# Fitting an antibody to a charged helical face of P-II

The site on this bacterial nitrogen regulatory protein, P-II, posed a problem of mixed chemistry. Its helices set glutamates and aspartates beside arginines, with a few nonpolar side chains among them. A charge that complements one residue on such a surface can easily repel its neighbor.

The binder was an antibody Fv, and each variant was compared with the reference, meaning the best design up to that point. All structures and binding effects here were computed, not measured.

Target: MPKLVHIFHRFEFKEAVEAILDRQGIDSFVRLPMAEGRDKDGKHHGSQVFPGNMSLVQALVEDERVEDLLEELRRFKQSRPAHEHLRVAVVAVERTL

Starting antibody: VH: EVQLQQSGAELVRPGALVKLSCKASGFTLTDYEIHWVKQRPEQGLELIGWIYLYRGKIIYDPKFQDKASITADTSSNTAYLQLSSLTSEDTAVYYCARDDFAVLEYWGQGTTLTVSS VL: DIKMTQSPSSMSASLGESVTITCKASRDLYSLLSWYQQKPWKSPKTLIYYGKNLEDGVPSRFSGSGSGQDYSLTISSLESDDTATYYCLQGYGFIYTFGSGTKLELK

Structure prediction before any mutation:
């Protein structure tokens, strides 16, 4: 049963994330632009200077590929301080077509 | 401080075997790919291969497959490049470098290998 | 196997001029391309990463551009300290590939 992998990334890293997916043989995904959110402290970042600051990639990933994908994403996340904002969630899928 | 300290210069004869070392400090060797790079006198840079201990991966450029052996020792935080059947074509400076996801960010100072009769 | 075509192989320029070095890859790199400066007897030093990002401590007169298969390094307001050999590196493949290098000499 495949897993649904969510990758939250800053827009400037979209190519690096796509490279990771391509190298892992994951050639089918959807990227959703996300509005700049605010935290509970009231900071607002709907800045016109940085439109689309964040994106969400959703990919349906074969279970046997998930660990290799997570490892590559972890390598990216740890390689530079600016990459620490990468967040990844793996969600179980009950049914799929 | 991230640093890569390489072993000293080597003068060896053809047909010999040499093992070069690259000691990491300021980071855990297992967490990063360590790449080995060759530079012949007045020539460009060539990748030899790399080791990634976290996944137990060792990858070679095919042209170095029968020349080079890359290993590492986690207890000493040191990577090694072994070169066999040395010829004058192996005379070069050898670098180790840490890969920071597609960027060779930190380099050792290089080890000069001279293969001479 | 990813081929990198770097040009020119060498160039001379005057202080204060601007020069551009190019690298072309045999496939899309997803901007996983970096630029290095190497002076004689020294290890390469990172200038630009991911196609266009300036490495900390590198002067802003260095800039990177391009995407896909085509990338450029531009050095504006040349200084004598810029005399060096410059290399691009693709970091997409399992085996990274350097460009052949560009020797830059100041007149």
């Amino acid at each position: 049963m495949p897993k649904l992998v969510h990758i939250f990334h800053r827009f400037e890293f979209k190519e690096a994330v796509e490279a990771i997916l391509d190298r892992q043989g994951i050639d089918s995904f959807v990227r959703l632009p996300m509005a700049e959110g605010r935290d509970k402290d009231g900071k607002h970042h709907g800045s016109q200077v940085f439109p689309g600051n964040m994106s969400l990639v959703q990919a349906l990933v074969e279970d046997e590929r998930v660990e290799d994908l997570l490892e590559e994403l972890r390598r990216f996340k740890q390689s530079r301080p600016a990459h620490e904002h990468l967040r990844v969630a793996v969600v179980a899928v009950e049914r799929t077509l | 401080e991230v640093q890569l300290q390489q072993s000293g210069a080597e003068l060896v004869r053809p047909g010999a075997l040499v093992k070069l070392s690259c000691k990491a400090s300021g980071f855990t060797l297992t967490d990063y790919e360590i790449h080995w790079v060759k530079q012949r006198p007045e020539q460009g840079l060539e990748l030899i291969g790399w080791i990634y201990l976290y996944r137990g991966k060792i990858i070679y450029d095919p042209k170095f497959q029968d020349k080079a052996s890359i290993t590492a020792d986690t207890s000493s935080n040191t990577a090694y490049l072994q070169l066999s059947s040395l010829t004058s074509e192996d005379t070069a400076v050898y670098y180790c470098a840490r890969d920071d996801f597609a960027v060779l960010e930190y380099w050792g100072q290089g080890t000069t290998l001279t293969v001479s009769s | 196997d990813i081929k990198m075509t770097q040009s020119p192989s060498s160039m001379s320029a005057s202080l204060g001029e601007s020069v551009t070095i190019t690298c072309k890859a045999s496939r899309d790199l997803y901007s996983l391309l970096s630029w290095y400066q190497q002076k004689p007897w020294k290890s390469p030093k990172t200038l630009i990463y991911y196609g266009k990002n300036l490495e900390d401590g590198v002067p802003s007169r260095f800039s990177g551009s391009g995407s896909g298969q085509d990338y450029s390094l531009t050095i504006s307001s040349l200084e004598s300290d810029d005399t060096a050999t410059y290399y691009c590196l693709q970091g997409y493949g399992f085996i990274y590939t350097f460009g052949s290098g560009t020797k830059l000499e100041l007149k």

Numbering runs sequentially along each chain rather than following an antibody scheme.

## Light-chain Y92F

Light-chain Tyr92, in CDR-L3, packed against the target's Ala19 and Arg23. It also hydrogen-bonded to Asp22 and made a backbone hydrogen bond to Arg23. With phenylalanine in its place, predicted affinity increased, and this variant became the reference.

Phe92 lay against all three target residues and kept the backbone bond, while light-chain Tyr30 gained a hydrogen bond to Asp22. The hydroxyl was probably dispensable because the ring still packed and another donor could serve the aspartate.

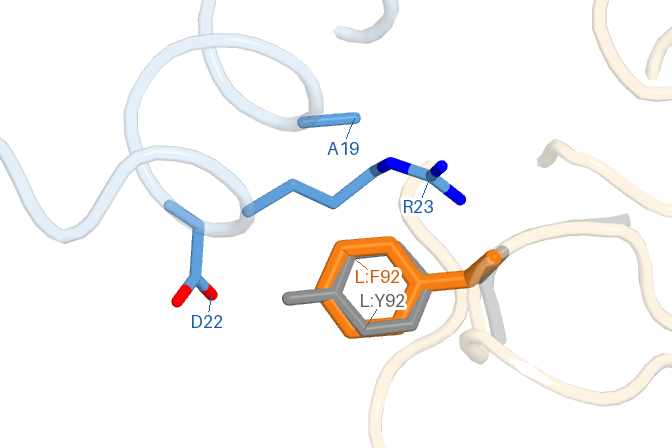
Light-chain Y92F beside target Ala19, Asp22 and Arg23, with the old side chain in gray, the new one in orange and the target's residues in blue. The close-ups each come from a single predicted structure, whose polar contacts are dashed; the text goes by what most predictions agree on, which may be fewer bonds.

## Heavy-chain D99W

Heavy-chain Asp99, in CDR-H3, formed a salt bridge with target Arg75. Replacing it with tryptophan was a probable impairment to binding, and the reference stood.

Trp99 found no steady contact. Heavy-chain Phe101 lost its packing on target Arg75 and picked up Ala16, while heavy-chain Tyr52 gained a hydrogen bond to target Arg74. The bulky indole may have disturbed the loop without offering anything in return.

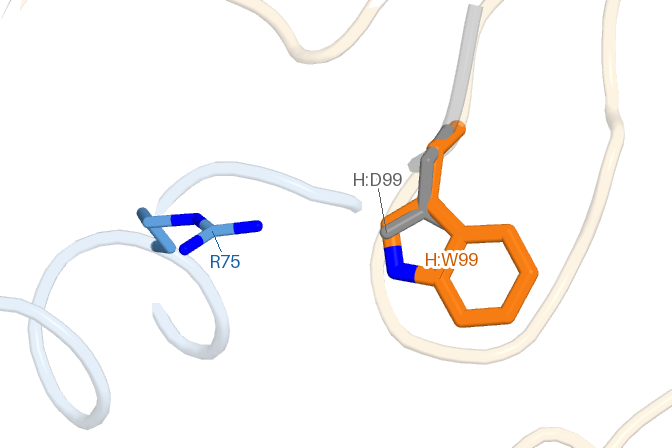
Heavy-chain D99W with target Arg75.

## Heavy-chain E33Q and Y52K

Heavy-chain Glu33, in CDR-H1, packed and salt-bridged with target Arg75 but sat near the like charge of Glu72. Heavy-chain Tyr52, in CDR-H2, hydrogen-bonded to target Glu71 and leaned on Arg75. After they became glutamine and lysine, the modelled interface was plausibly more stable, and both changes joined Y92F in the reference.

Gln33 still packed against Arg75, now with a hydrogen bond. Lys52 lay along Glu71 and formed salt bridges to both Glu71 and Glu72. Removing a negative charge and adding a positive one likely suited this acidic patch, though neither change was tested alone.

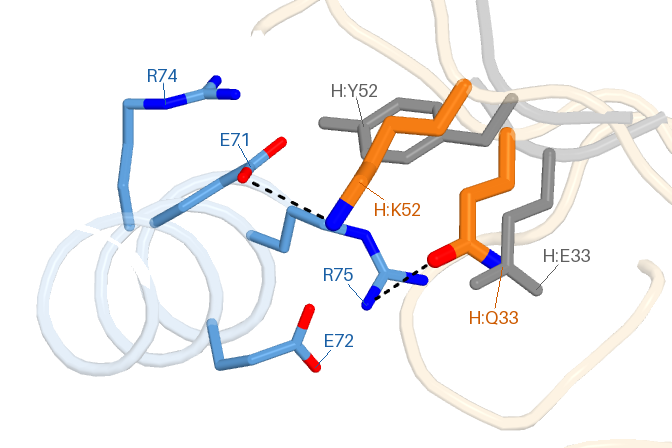
Heavy-chain E33Q and Y52K with target Glu71, Glu72, Arg74 and Arg75.

## Heavy-chain D99T and light-chain Y50F

Heavy-chain Asp99, still paired with target Arg75, became threonine. Light-chain Tyr50, which rested on target His83 from CDR-L2, became phenylalanine. The predicted binding outlook was neutral, so neither change was kept.

Phe50 still met His83. Thr99 made no lasting contact, and heavy-chain Phe101 again slipped off Arg75, while heavy-chain Asp100 gained packing on target Ser79. Unless the two changes offset each other, the salt bridge was expendable, which points to bulk as tryptophan's problem.

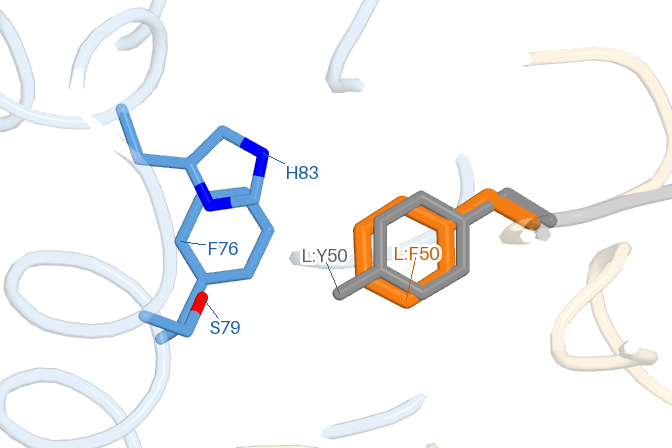
Light-chain Y50F with target Phe76, Ser79 and His83.

## Light-chain G93Y

Light-chain Gly93, in CDR-L3, had no steady contact with the target. With tyrosine there, affinity was expected to fall sharply, and the change was dropped.

Tyr93 made no steady contact either, and the losses appeared in CDR-L1. Light-chain Arg27 lost its salt bridge to target Asp22, and light-chain Tyr30 came away from target Glu15 and Glu18. A large ring here may have displaced the neighboring loop.

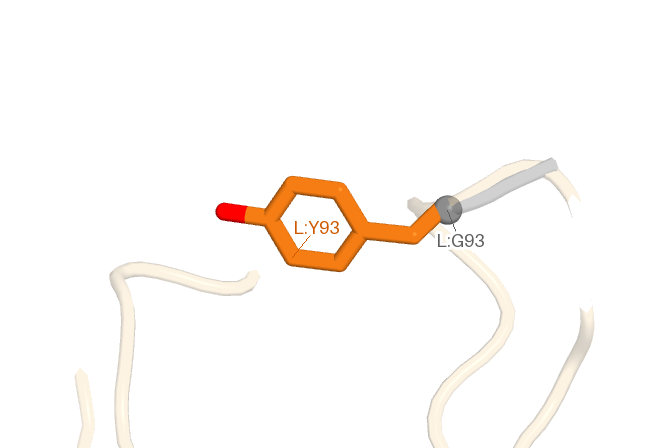
Light-chain G93Y, with no target residue close enough to be drawn.

## Heavy-chain E105L and light-chain Y49R

Both positions met target Arg80: heavy-chain Glu105, in CDR-H3, through a salt bridge, and light-chain Tyr49, in the framework, through packing. Changing them to leucine and arginine was predicted to impair binding severely, and the reference was retained.

The variant had no reliable docked position, so its contacts could not be read. Removing an acid and adding a base beside Arg80 could have turned attraction into repulsion, but the two effects could not be separated.

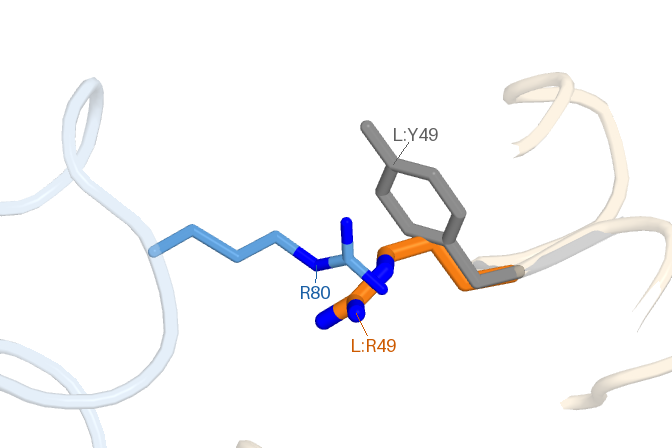
Light-chain Y49R near target Arg80, with the variant laid onto the reference pose.

## Light-chain F92V

In the reference, light-chain Phe92 packed on target Ala19 and Asp22 and made a backbone hydrogen bond to Arg23. With valine, the modelled interface was far less stable, so phenylalanine stayed.

Only the backbone bond survived. Light-chain Tyr30 also lost its hydrogen bond to Asp22, and heavy-chain Arg55 lost its salt bridge to target Glu71. Tyrosine and phenylalanine had both reached the helix, whereas valine was probably too short.

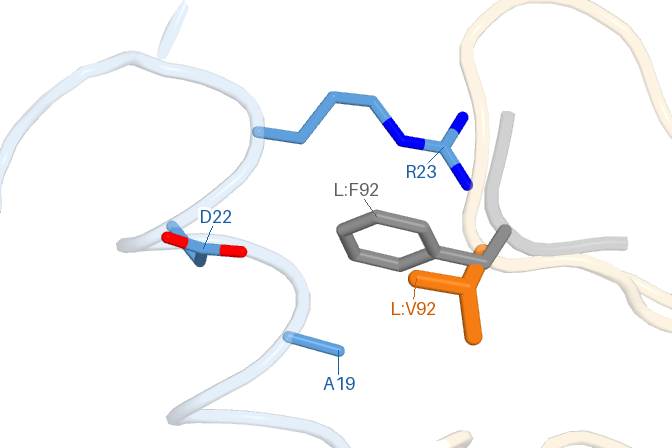
Light-chain F92V with target Ala19, Asp22 and Arg23.

## Heavy-chain D31F and light-chain G93D

Heavy-chain Asp31, in CDR-H1, made a backbone hydrogen bond to target Gln78, while light-chain Gly93 had no regular partner. With phenylalanine and aspartate in their places, the computed outlook for binding was about the same, and neither was adopted.

Phe31 had no persistent contact, but Asp93 gained a backbone hydrogen bond to target Arg23. The gain and loss may have balanced. Position 93 apparently did not require glycine, which suggests that tyrosine's size had been the difficulty.

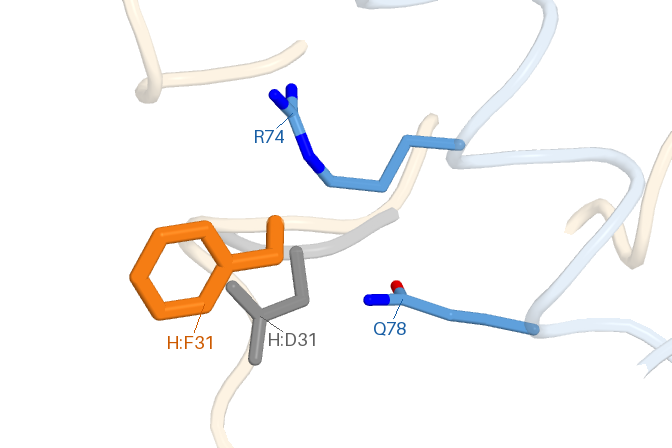
Heavy-chain D31F with target Arg74 and Gln78.

## Heavy-chain F101R

Heavy-chain Phe101, in CDR-H3, nestled against target Ile20, Arg75 and Phe76. On changing it to arginine, predicted affinity dropped steeply, and the reference held.

No dependable binding pose emerged. The ring had occupied a largely nonpolar patch between two helices, where a charged group would likely be costly to bury, particularly beside Arg75.

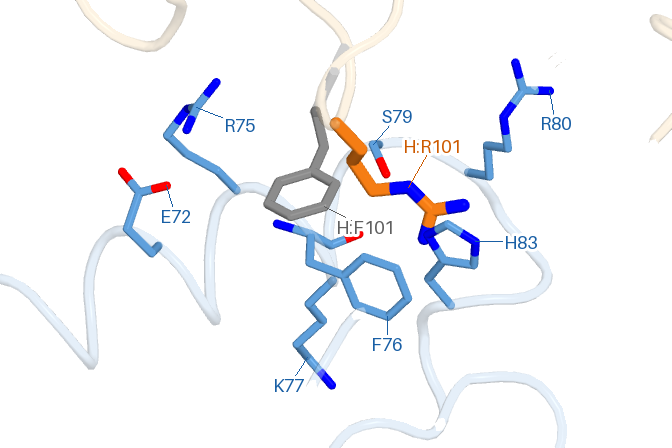
Heavy-chain F101R laid onto the reference pose, with target Glu72, Arg75, Phe76, Lys77, Ser79, Arg80 and His83.

## Heavy-chain Q33K and light-chain Y96Q

Heavy-chain Gln33 packed and hydrogen-bonded with target Arg75, while light-chain Tyr96, in CDR-L3, had no steady target contact. Lysine and glutamine at these positions made for a large predicted impairment, and both were discarded.

Lys33 only grazed Arg75 and Gln96 found no partner, although heavy-chain Asp31 gained a backbone hydrogen bond to Arg75. The lysine may have been repelled by that arginine, or losing Tyr96 may have loosened the packing between the antibody's chains.

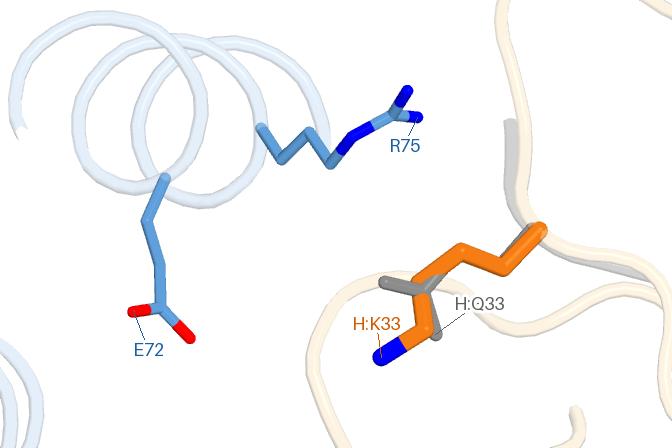
Heavy-chain Q33K with target Glu72 and Arg75.

## Heavy-chain D100N

Heavy-chain Asp100, in CDR-H3, just brushed target Ser79. After the change to asparagine, the computed interface was about as stable as before, and aspartate remained.

Asn100 packed on Ser79 and hydrogen-bonded to its backbone. An exposed hydrogen bond often merely replaces one to water, which may be why the added contact brought no clear benefit.

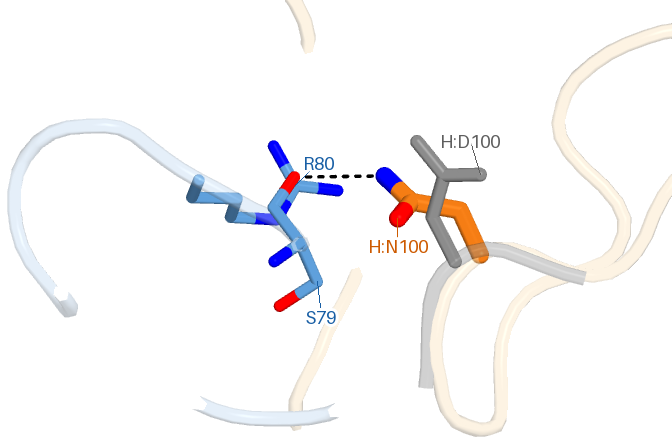
Heavy-chain D100N with target Ser79 and Arg80.

## Light-chain L32P

Light-chain Leu32, in CDR-L1, sat against target Ala19. With proline, the predicted binding outlook was strongly negative, and leucine was kept.

The model could not place this variant with confidence. Proline is shorter, restricts the backbone and lacks an amide hydrogen, so it may have both uncovered Ala19 and distorted the loop.

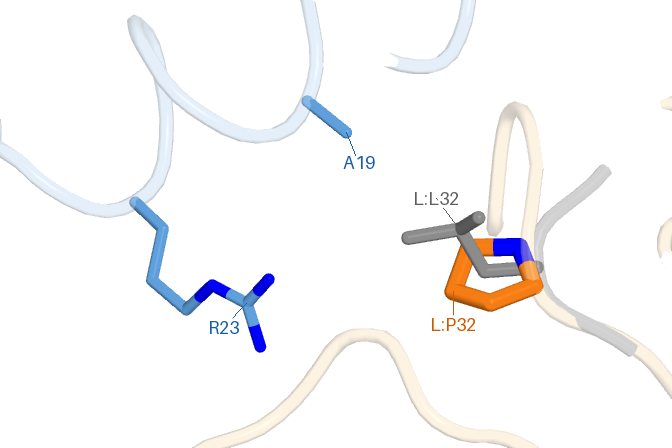
Light-chain L32P laid onto the reference pose, with target Ala19 and Arg23.

## Heavy-chain F101I

Heavy-chain Phe101, the ring against target Ile20, Arg75 and Phe76, was changed this time to isoleucine. Affinity was predicted to decrease greatly, leaving the reference in place.

As with arginine, there was no trustworthy pose. Hydrophobicity alone therefore seemed insufficient, and the patch probably needed the reach and flat face of an aromatic ring.

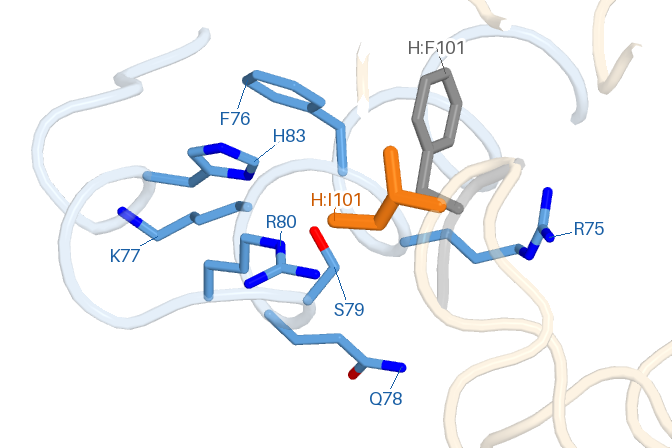
Heavy-chain F101I laid onto the reference pose, with target residues Arg75 through Arg80 and His83.

## Light-chain Y49K and G91T

Light-chain Tyr49 packed against target Arg80, and light-chain Gly91, in CDR-L3, lay at the very edge of contact with Arg23. Substituting lysine and threonine was a probable major setback for modelled binding, and neither was carried forward.

The complex had no well-defined arrangement. Both variants that put a base at position 49 had fared badly, consistent with repulsion from Arg80, but each carried a second change. Here threonine might also have crowded the space left by glycine.

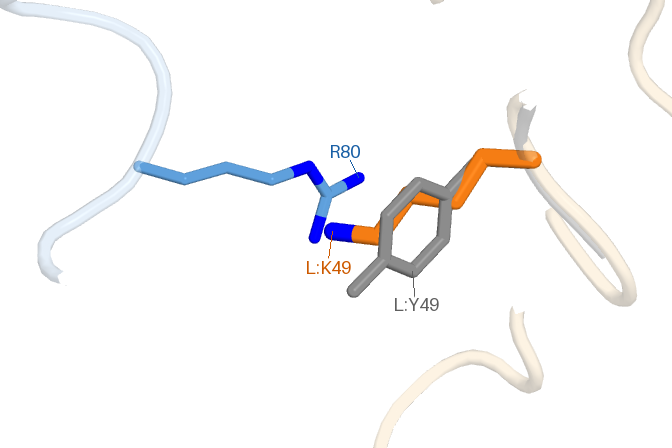
Light-chain Y49K laid onto the reference pose, with target Arg80.

## Heavy-chain Y32F

Heavy-chain Tyr32, in CDR-H1, made only glancing contact with target Gln78. With phenylalanine, the predicted stability of the interface was essentially unchanged, and the reference stayed as it was.

Phe32 had no consistent target contact, so the hydroxyl had probably contributed little.

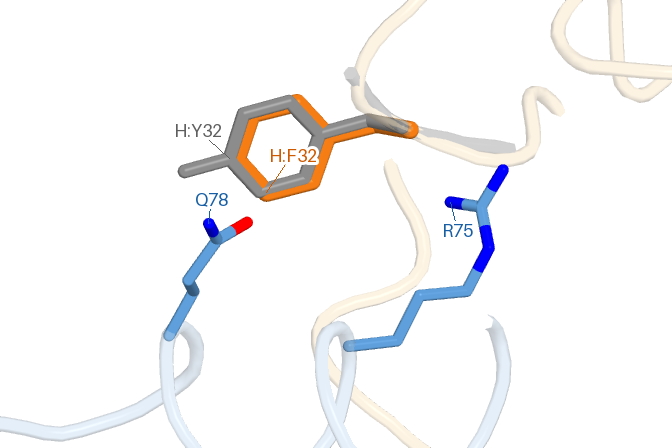
Heavy-chain Y32F with target Arg75 and Gln78.

## Heavy-chain R55Y and light-chain Y50N

Heavy-chain Arg55, in CDR-H2, packed on target Glu67 and formed salt bridges with Asp68 and Glu71. Light-chain Tyr50 rested on target His83. With tyrosine and asparagine in their places, the computed binding outlook was much poorer, and the pair was set aside.

No convincing pose was found. The variant gave up a positive charge at the acidic patch and an aromatic ring at His83, and either loss could have mattered.

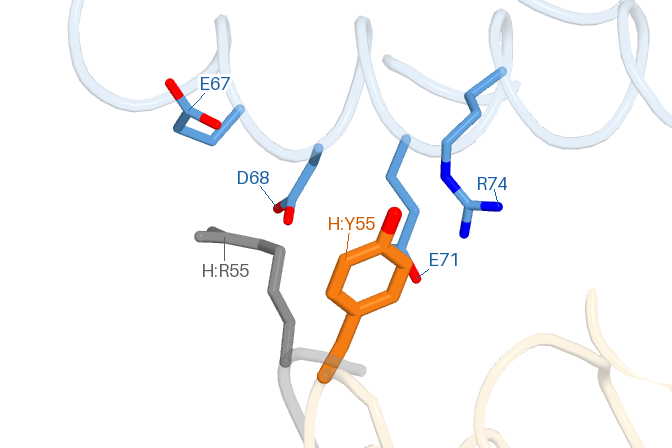
Heavy-chain R55Y laid onto the reference pose, with target Glu67, Asp68, Glu71 and Arg74.

## The best design

The best design carried light-chain Y92F with heavy-chain E33Q and Y52K. It was predicted to bind far better than the starting antibody, with moderate confidence in the modelled interface.

Final antibody: VH: EVQLQQSGAELVRPGALVKLSCKASGFTLTDYQIHWVKQRPEQGLELIGWIKLYRGKIIYDPKFQDKASITADTSSNTAYLQLSSLTSEDTAVYYCARDDFAVLEYWGQGTTLTVSS VL: DIKMTQSPSSMSASLGESVTITCKASRDLYSLLSWYQQKPWKSPKTLIYYGKNLEDGVPSRFSGSGSGQDYSLTISSLESDDTATYYCLQGFGFIYTFGSGTKLELK

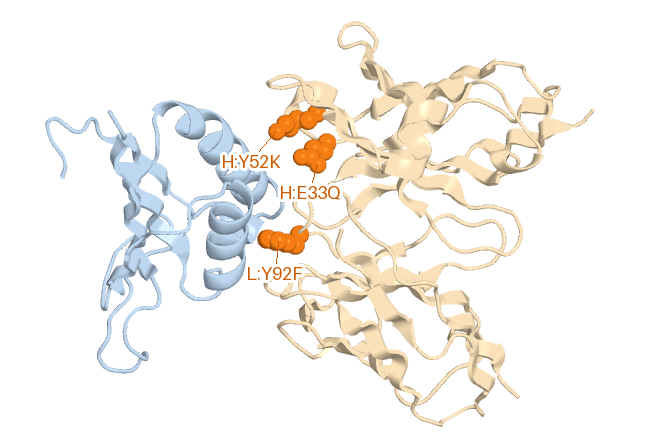
The whole final complex, with the target in pale blue, the binder in pale orange and the side chains that differ from the start as orange spheres.

## What this target wants from a binder

The predictions favored aromatic rings at two positions: heavy-chain Phe101 against target Ile20, Arg75 and Phe76, and light-chain Phe92 against target Ala19 and Asp22. Light-chain Tyr30 and Leu32 extended the packing around Ala19.

They also favored charges matched to their immediate surroundings. Heavy-chain Lys52 and Arg55 faced the target's acidic Asp68, Glu71 and Glu72, with neutral heavy-chain Gln33 beside Arg75. Target Arg80 was met by heavy-chain Glu105 and light-chain Glu55 and Tyr49, and target His83 by a ring at light-chain position 50. The evidence for these preferences came from paired changes and modelled contacts, so individual contributions remained uncertain.

The predictions argued against replacing either phenylalanine with a branched aliphatic residue, putting proline at light-chain position 32, or adding bulky rings at heavy-chain 99 or light-chain 93. Less conclusively, they also disfavored new positive charges beside the target's Arg75 and Arg80.